An exposed face of a β-sheet is an awkward surface to bind. Its side chains stand in shallow rows, with greasy, polar and charged groups close together, so a binder has to cover the nonpolar ones without stranding the others away from water. That was the problem posed by this target, a PKD domain-containing protein from Bacteroidota.

The target's sequence was: MTRILFVFLVFAAFACEKDNCDVDCDAALIPTAKFQYSKFRCDNGIFQCVQFQNVSENINGGTKYNWTFGDGEGSNEENPNHSYQHNGEFNVVLKVTNCNGTASFYTEIIDISTN

The starting design, a minibinder of 94 residues, was: GIYIDAEAEYDKETDTYIIDVEYSDDDGKLYLRADIPLKEAEILAESKNAAVLYDKGDYAVNFFVGKGEFTISVFKDTPDDFKELASIKVEAKQ

Structure prediction before any mutation:
């Protein structure tokens, strides 16, 4: 049996109990972007990392996320983990886009310092 | 190349910060004026929330509001690309 390919990976991405979740894009609301974060030392102990928690409202399974971390890096993950290679104040921006095209931005300056 | 400039002032007659932003790169240019009432700016500064002024074609502009101080960030914002292009900090003049 060699038909064990890619089907399972697609279903985990939709955050639904069934593979066939319907997102009603015409009924999607204007989203409210928001995040929280936790700082921690990374595996090497050299860098400071940030775990972001996406706490946006008025979203659904079709919502897209775009992050910029203020150091030239970005992510499209919902809850990214990011390693900062330099100290400083970084303007972090989360863009949340619902599938009907409505979007919201949330920003916060985070302070990354060595200890 | 990339050019960014901004000015901020406080208008006592309207109790409003007025921020003017100029940005250009090899792909385009942007001029934006934002009016932020003092009371709104104070709320934004305490909440660490940005006043987001969006929608100049392929660009988005973000205003992080401090106490008479603004960080303005210009982003590429297209269906295929979202990234910071430039940033500038300005203090309001009276």
């Amino acid at each position: 049996m060699t038909r064990i390919l890619f089907v399972f990976l697609v279903f985990a991405a939709f955050a639904c109990e069934k593979d066939n979740c319907d997102v009603d894009c015409d009924a999607a609301l204007i989203p409210t972007a928001k995040f929280q974060y936790s700082k921690f030392r990374c595996d090497n102990g050299i860098f400071q990392c940030v775990q972001f928690q996406n706490v946006s409202e008025n979203i659904n399974g079709g919502t897209k996320y775009n992050w910029t971390f203020g150091d030239g890096e970005g992510s499209n993950e919902e809850n990214p983990n990011h390693s900062y290679q330099h100290n400083g104040e970084f303007n972090v921006v989360l863009k949340v886009t619902n599938c009907n095209g409505t979007a919201s931005f949330y920003t916060e300056i985070i302070d990354i310092s060595t200890n | 190349g990339i050019y960014i400039d901004a000015e901020a002032e406080y208008d006592k007659e309207t109790d409003t910060y007025i921020i003017d932003v100029e940005y250009s790169d090899d792909d385009g240019k942007l001029y934006l004026r934002a009016d932020i009432p003092l009371k709104e700016a104070e709320i934004l500064a305490e909440s660490k929330n940005a006043a987001v002024l969006y929608d100049k074609g392929d660009y988005a502009v973000n205003f992080f509001v401090g106490k008479g101080e603004f960080t303005i960030s210009v982003f590429k914002d297209t269906p295929d690309d979202f990234k910071e292009l430039a940033s500038i900090k300005v203090e309001a003049k009276q």

Every structure and outcome here was computed, and none was measured. Each step edited the current lead, meaning the best design up to that point, and edits always refer to binder residues.

## Step 1: K48R and N62F

In the K48R, N62F variant, predicted binding was far stronger than in the starting design, which had no reliable placement on the target. Binder R48, in a loop, now formed a salt bridge with target E89 and lay against target I109, with a hydrogen bond joining their backbones. On strand 5, F62 covered target V93, F105 and T107. A ring plausibly suited that largely nonpolar patch better than an amide, though the effects of the two edits could not be separated. This became the current lead.

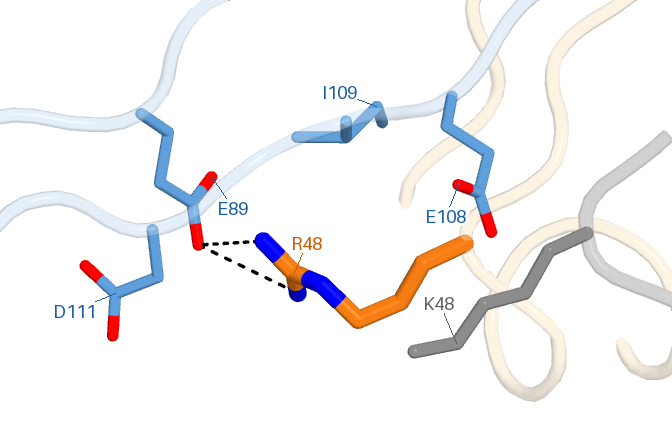
K48R near target E89, E108, I109 and D111, with the old side chain in gray, the new one in orange and target residues in blue. Only one of the repeated predictions is pictured each time, with dashes for its possible hydrogen bonds; the discussion ignores those that don't recur across predictions.

## Step 2: R48L and F64S

For the binder carrying R48L and F64S, modelled association was strongly disfavored relative to the current lead. Leucine lost the salt bridge and backbone bond, and only grazed target T107 and E108. F64 had rested on target N91 and T107, whereas serine found no lasting partner. The binder shifted on the sheet, probably because a charge and a broad packing surface had gone together. Neither edit was kept.

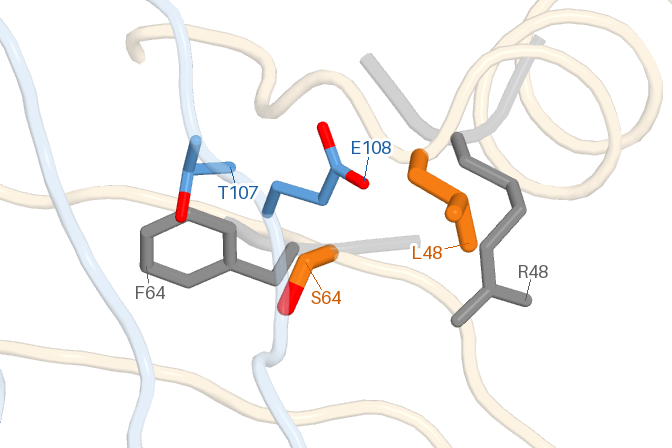
R48L and F64S near target T107 and E108, with the old binder laid onto the new pose.

## Step 3: F62L and F64L

Under F62L and F64L, the predicted interface became far weaker, and both were dropped. The rings had together covered target N91, V93, F105 and T107, but the leucines only skimmed the sheet. Hydrophobicity alone was apparently not enough for this pair of positions, since leucine has neither the reach nor the flat face of phenylalanine.

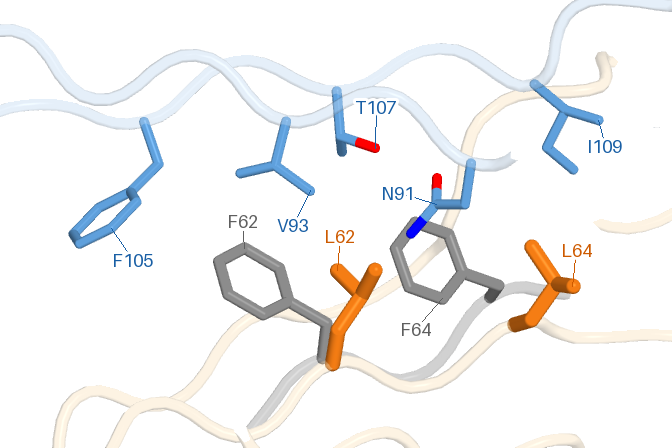
F62L and F64L with target N91, V93, F105, T107 and I109.

## Step 4: A50F and F64I

The consequence of A50F and F64I for complex formation was a large predicted loss. F50 pressed on target T107, which alanine had only brushed, while I64 kept target N91 and exchanged T107 for I109. But the binder moved, breaking its hydrogen bonds from R48 to the backbone of target I109 and from N49 to target Y106. The new packing seemed a poor trade for the seating of the loop, and the current lead stood.

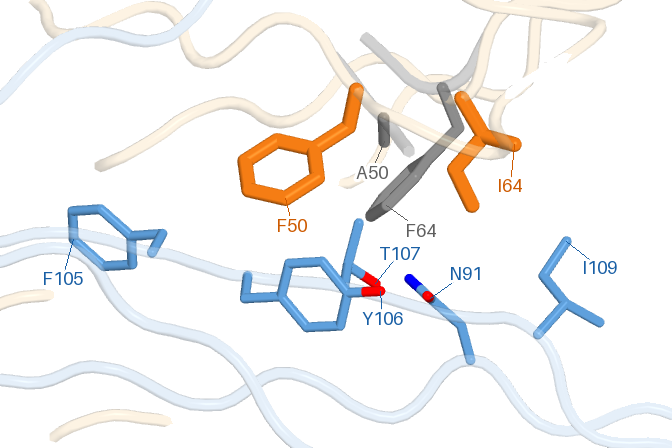
F64I and A50F with target N91, F105, Y106, T107 and I109, the old binder laid onto the new pose.

## Step 5: G66R and T71Q

In the G66R, T71Q variant, computed binding was stronger than in the current lead. Where glycine had made no stable contact, R66 formed a salt bridge with target E89, hydrogen-bonded to target N91 and leaned on target I109. Q71 also hydrogen-bonded to N91, which threonine had scarcely reached. The longer polar side chains probably helped by satisfying the edge of the site. Binder N49 also moved its hydrogen bond from target Y106 to the backbone of T107. Both edits were carried forward.

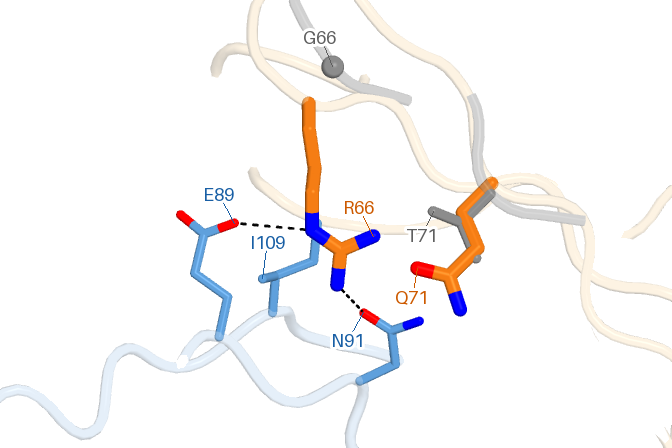
G66R and T71Q with target E89, N91 and I109.

## Step 6: I2T and G57E

For the binder carrying I2T and G57E, predicted association was about on par with the current lead. Neither loop position engaged the target before or after, which probably explains the indifference. The edits were not retained.

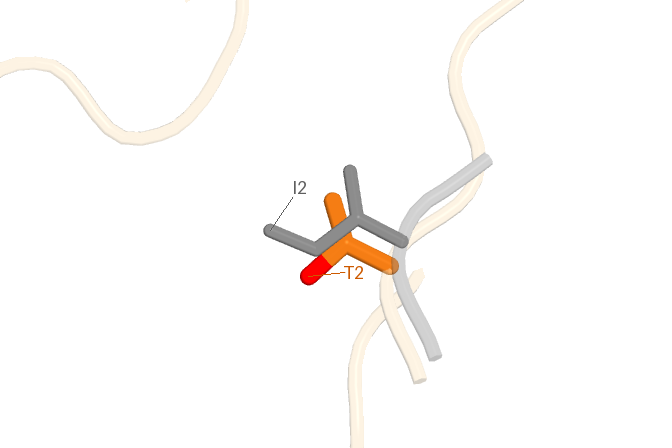
I2T, with no target residue close enough to be drawn.

## Step 7: P79D and F82T

Under P79D and F82T, the modelled interface became far weaker. Position 79 had no steady target partner in either form. F82, however, had spread across target N66, T68, V93, K95 and F105, and threonine offered only a hydrogen bond to K95. That was probably little compensation for the uncovered surface, though losing proline may also have loosened the binder's loop. The pair was discarded.

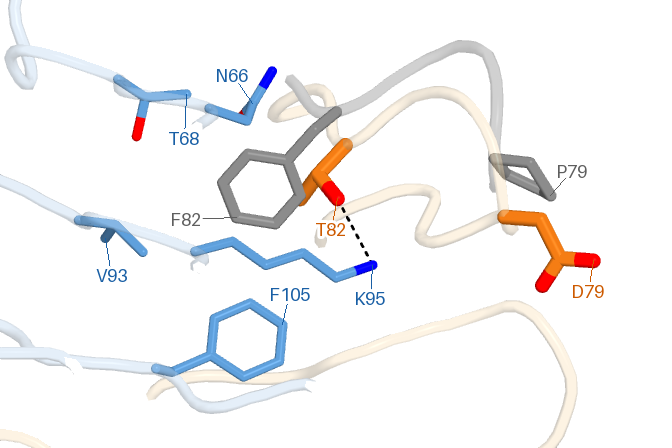
F82T and P79D with target N66, T68, V93, K95 and F105.

## Step 8: V65F and F82Q

V65F and F82Q brought a large loss in predicted complex formation and were rejected. The variant could not be placed reliably on the target, so there were no new contacts to read. V65 had only grazed target I109, which made removal of the broadly packed F82 ring the likelier cause, but the added bulk at 65 could not be ruled out.

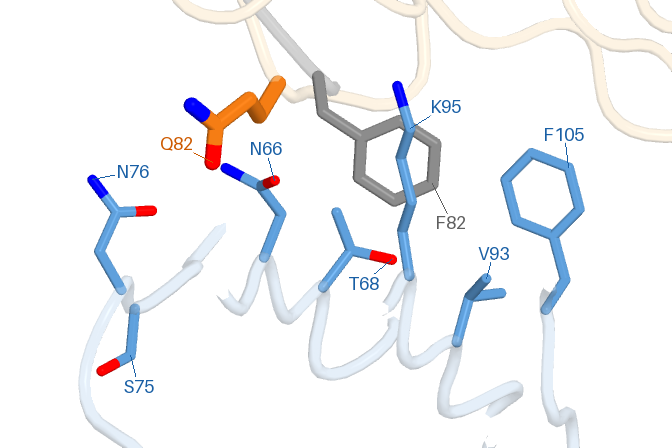
F82Q with target N66, T68, V93, K95 and F105, the variant laid onto the earlier design's pose.

## Step 9: Y17F and F64Q

In the Y17F, F64Q variant, expected binding was far weaker than in the current lead. Position 17 stayed out of the interface. Q64 hydrogen-bonded to target N91 but gave up the ring's packing on N91, T107 and I109, while binder R66 lost its own bond to N91. It seemed that covering this asparagine from position 64 was worth more than pairing with it. A new salt bridge from binder K67 to target E89 did not rescue the variant.

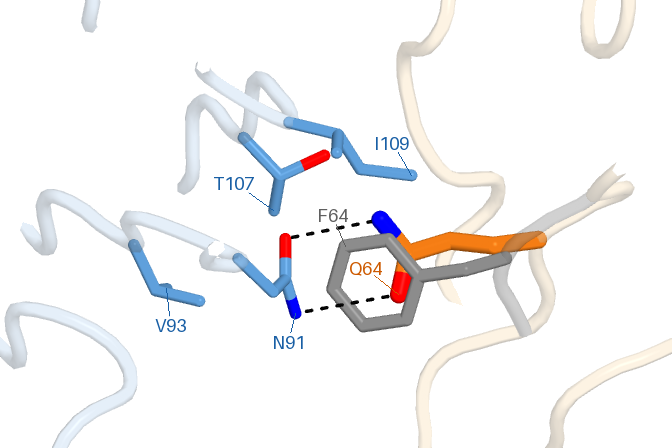
F64Q with target N91, V93, T107 and I109.

## Step 10: R48F and N49Y

For the binder carrying R48F and N49Y, computed association was heavily disfavored. F48 preserved the backbone pairing and packing with target I109, but lost the salt bridges that arginine by now made with target E89 and D111. Y49 traded the bond to the backbone of target T107 for a hydrogen bond to Y106 and packing on Y106 and E108. Aromatic surface apparently could not replace the lost polar contacts at this acidic edge, and the current lead stayed.

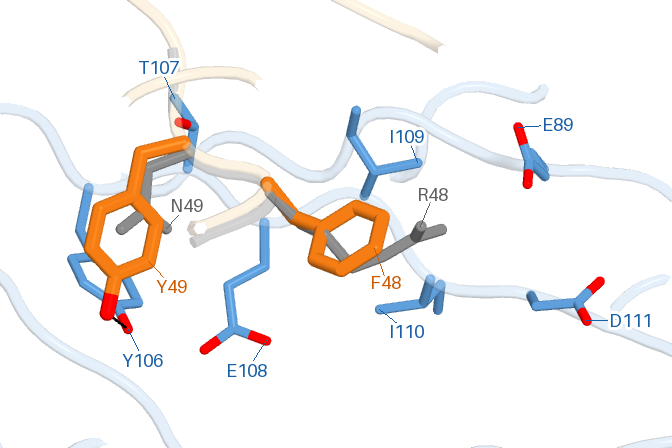
R48F and N49Y with target E89, Y106, T107, E108, I109 and D111.

## Step 11: F62M and F64Y

Under F62M and F64Y, the predicted interface became far weaker. M62 held target V93 and F105 but lost T107, and Y64 held target N91 and T107 but lost I109. The binder's loop suffered too, with R48 letting go of target D111. A flexible chain and an added hydroxyl are modest changes, so the result suggested a close fit around the original rings, without showing which edit cost more. Both were dropped.

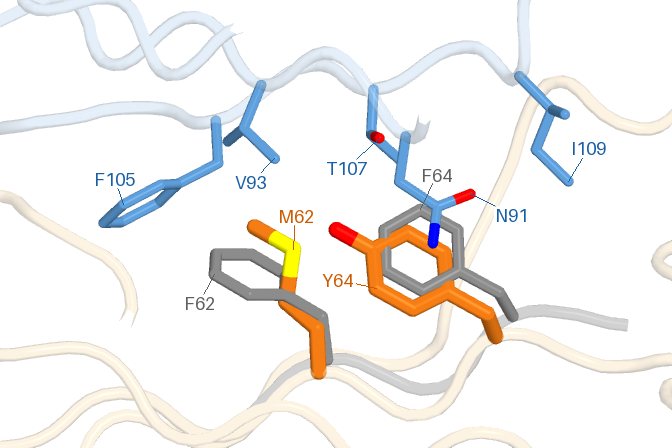
F64Y and F62M with target N91, V93, F105, T107 and I109.

## Step 12: D55S and R66Q

The consequence of D55S and R66Q was a loss in modelled complex formation. Q66 still lay on target I109, but its link to target E89 fell from a salt bridge to a hydrogen bond, and the bond to target N91 disappeared. S55 gave up aspartate's packing on target F105. Either the missing charge or the smaller footprint could have been responsible, and neither edit was kept.

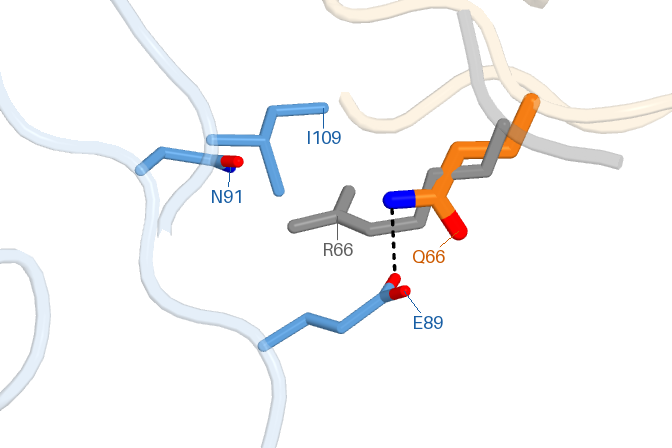
R66Q with target E89, N91 and I109.

## Step 13: R48Y and F64H

In the R48Y, F64H variant, predicted binding was far weaker, leaving the current lead in place. Y48 retained only the backbone pairing with target I109, without the salt bridges to E89 and D111. H64 hydrogen-bonded to target N91 instead of packing across the sheet. Rings as such did not seem sufficient, given that tyrosine lacks arginine's charge and histidine is smaller and more polar than phenylalanine.

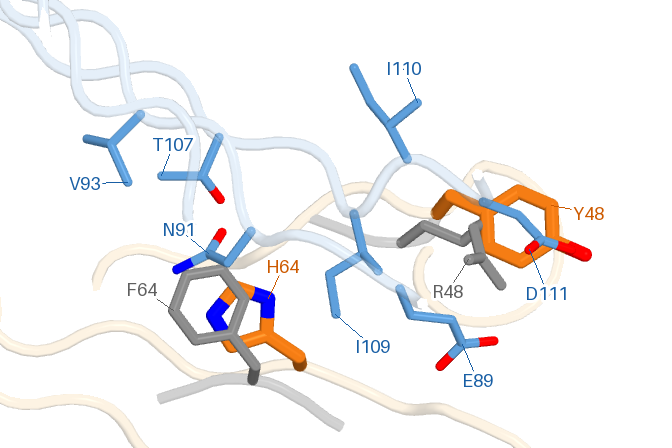
R48Y and F64H with target E89, N91, T107, I109 and D111.

## Step 14: A41V and A60V

For the binder carrying A41V and A60V, modelled association was favored over the current lead. A60 had hardly reached target F105, and valine's extra methyl groups now settled against that ring, although binder R66 stopped packing on target I109. Filling a small gap was the natural explanation. Position 41, in the helix, made no lasting target contact either way, but an effect through the binder's fold remained possible. Both edits entered the current lead.

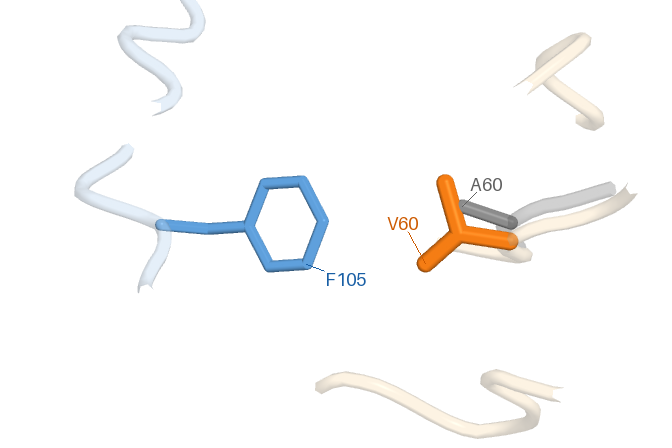
A60V with target F105.

## Step 15: S73N and F82M

Under S73N and F82M, the computed interface became weaker, and the pair was set aside. M82 kept much of the ring's footprint, on target N66, V93, K95 and F105, but missed T68. N73, like serine, only brushed target N91, while binder Q71 lost its hydrogen bond there. The retained nonpolar cover may explain why this setback was milder than those involving threonine or glutamine at 82.

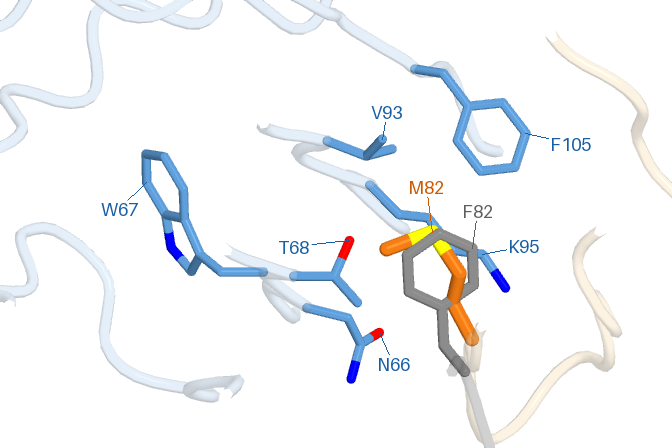
F82M with target N66, T68, V93, K95 and F105.

## Step 16: V60F and K83A

V60F and K83A produced a large loss in predicted complex formation. F60 sat on target F105 as valine had, and A83 lost only a glancing contact with target T68, so the local contacts explained little. Farther off, binder R48 lost its salt bridge to target D111, and binder N49 and A50 lost their hydrogen bonds to target T107. The larger side chain may have levered the loop out of position. Neither edit survived.

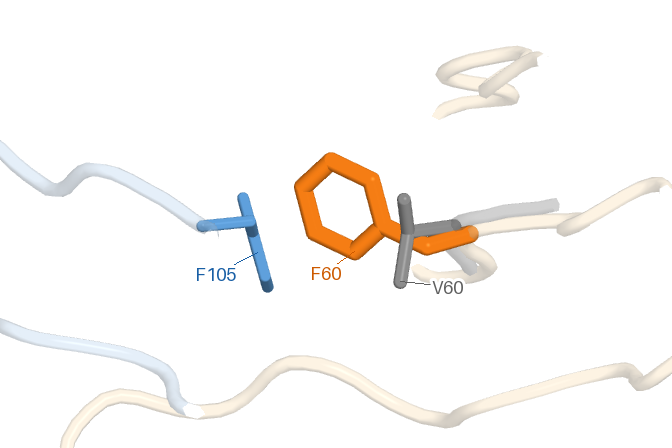
V60F with target F105.

## Step 17: F64L and F75I

In the F64L, F75I variant, expected binding was weaker than in the current lead. L64 kept target N91 and I109 but lost T107, and I75 kept target V93 but lost T68. Binder N49 and A50 also lost their hold on T107. The smaller aliphatic side chains seemed unable to span what the rings had covered, and they were not adopted.

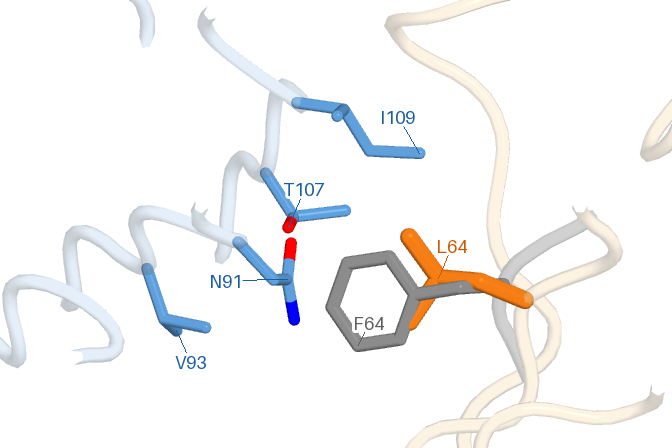
F64L with target N91, V93, T107 and I109.

## What this target wants

The best design overall came from step 14 and carried A41V, K48R, A60V, N62F, G66R and T71Q. Its predicted binding was far better than that of the start, and its interface was modelled with confidence.

Its sequence was: GIYIDAEAEYDKETDTYIIDVEYSDDDGKLYLRADIPLKEVEILAESRNAAVLYDKGDYVVFFFVRKGEFQISVFKDTPDDFKELASIKVEAKQ

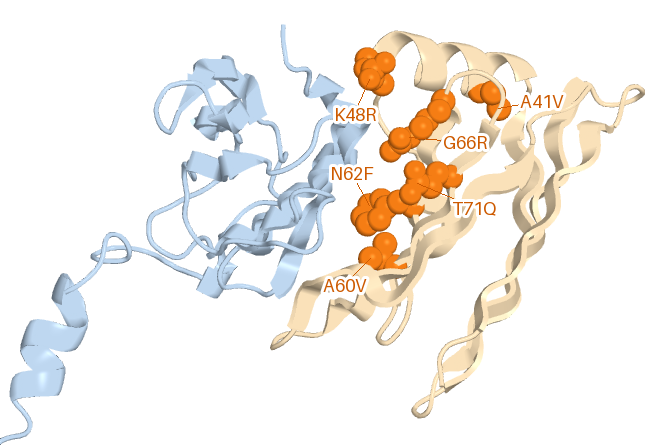
The whole final complex, with the target in pale blue, the binder in pale orange and side chains that differ from the start as orange spheres.

The predictions favored a layer of phenylalanines across the sheet. Binder F62 covered target V93, F105 and T107; F64 covered target N91, T107 and I109; F75 covered target T68 and V93; and F82 spanned target N66, T68, V93, K95 and F105. Beside them, a compact valine at 60 suited target F105.

Around that layer, they favored long polar side chains and complementary charge. Binder R48 paired with target E89 and D111, R66 with target E89 and N91, Q71 with target N91, and D77 with target K95. The binder's loop from 48 to 50 was fastened to target T107 and I109 by hydrogen bonds involving the backbone.

The predictions disfavored variants with smaller or more polar replacements for the phenylalanines, neutral residues at 48 or 66, or bulky rings at 49, 50 or 60. Because the edits came in pairs, those warnings were firmest at 48, 64 and 82, where several different replacements accompanied a loss.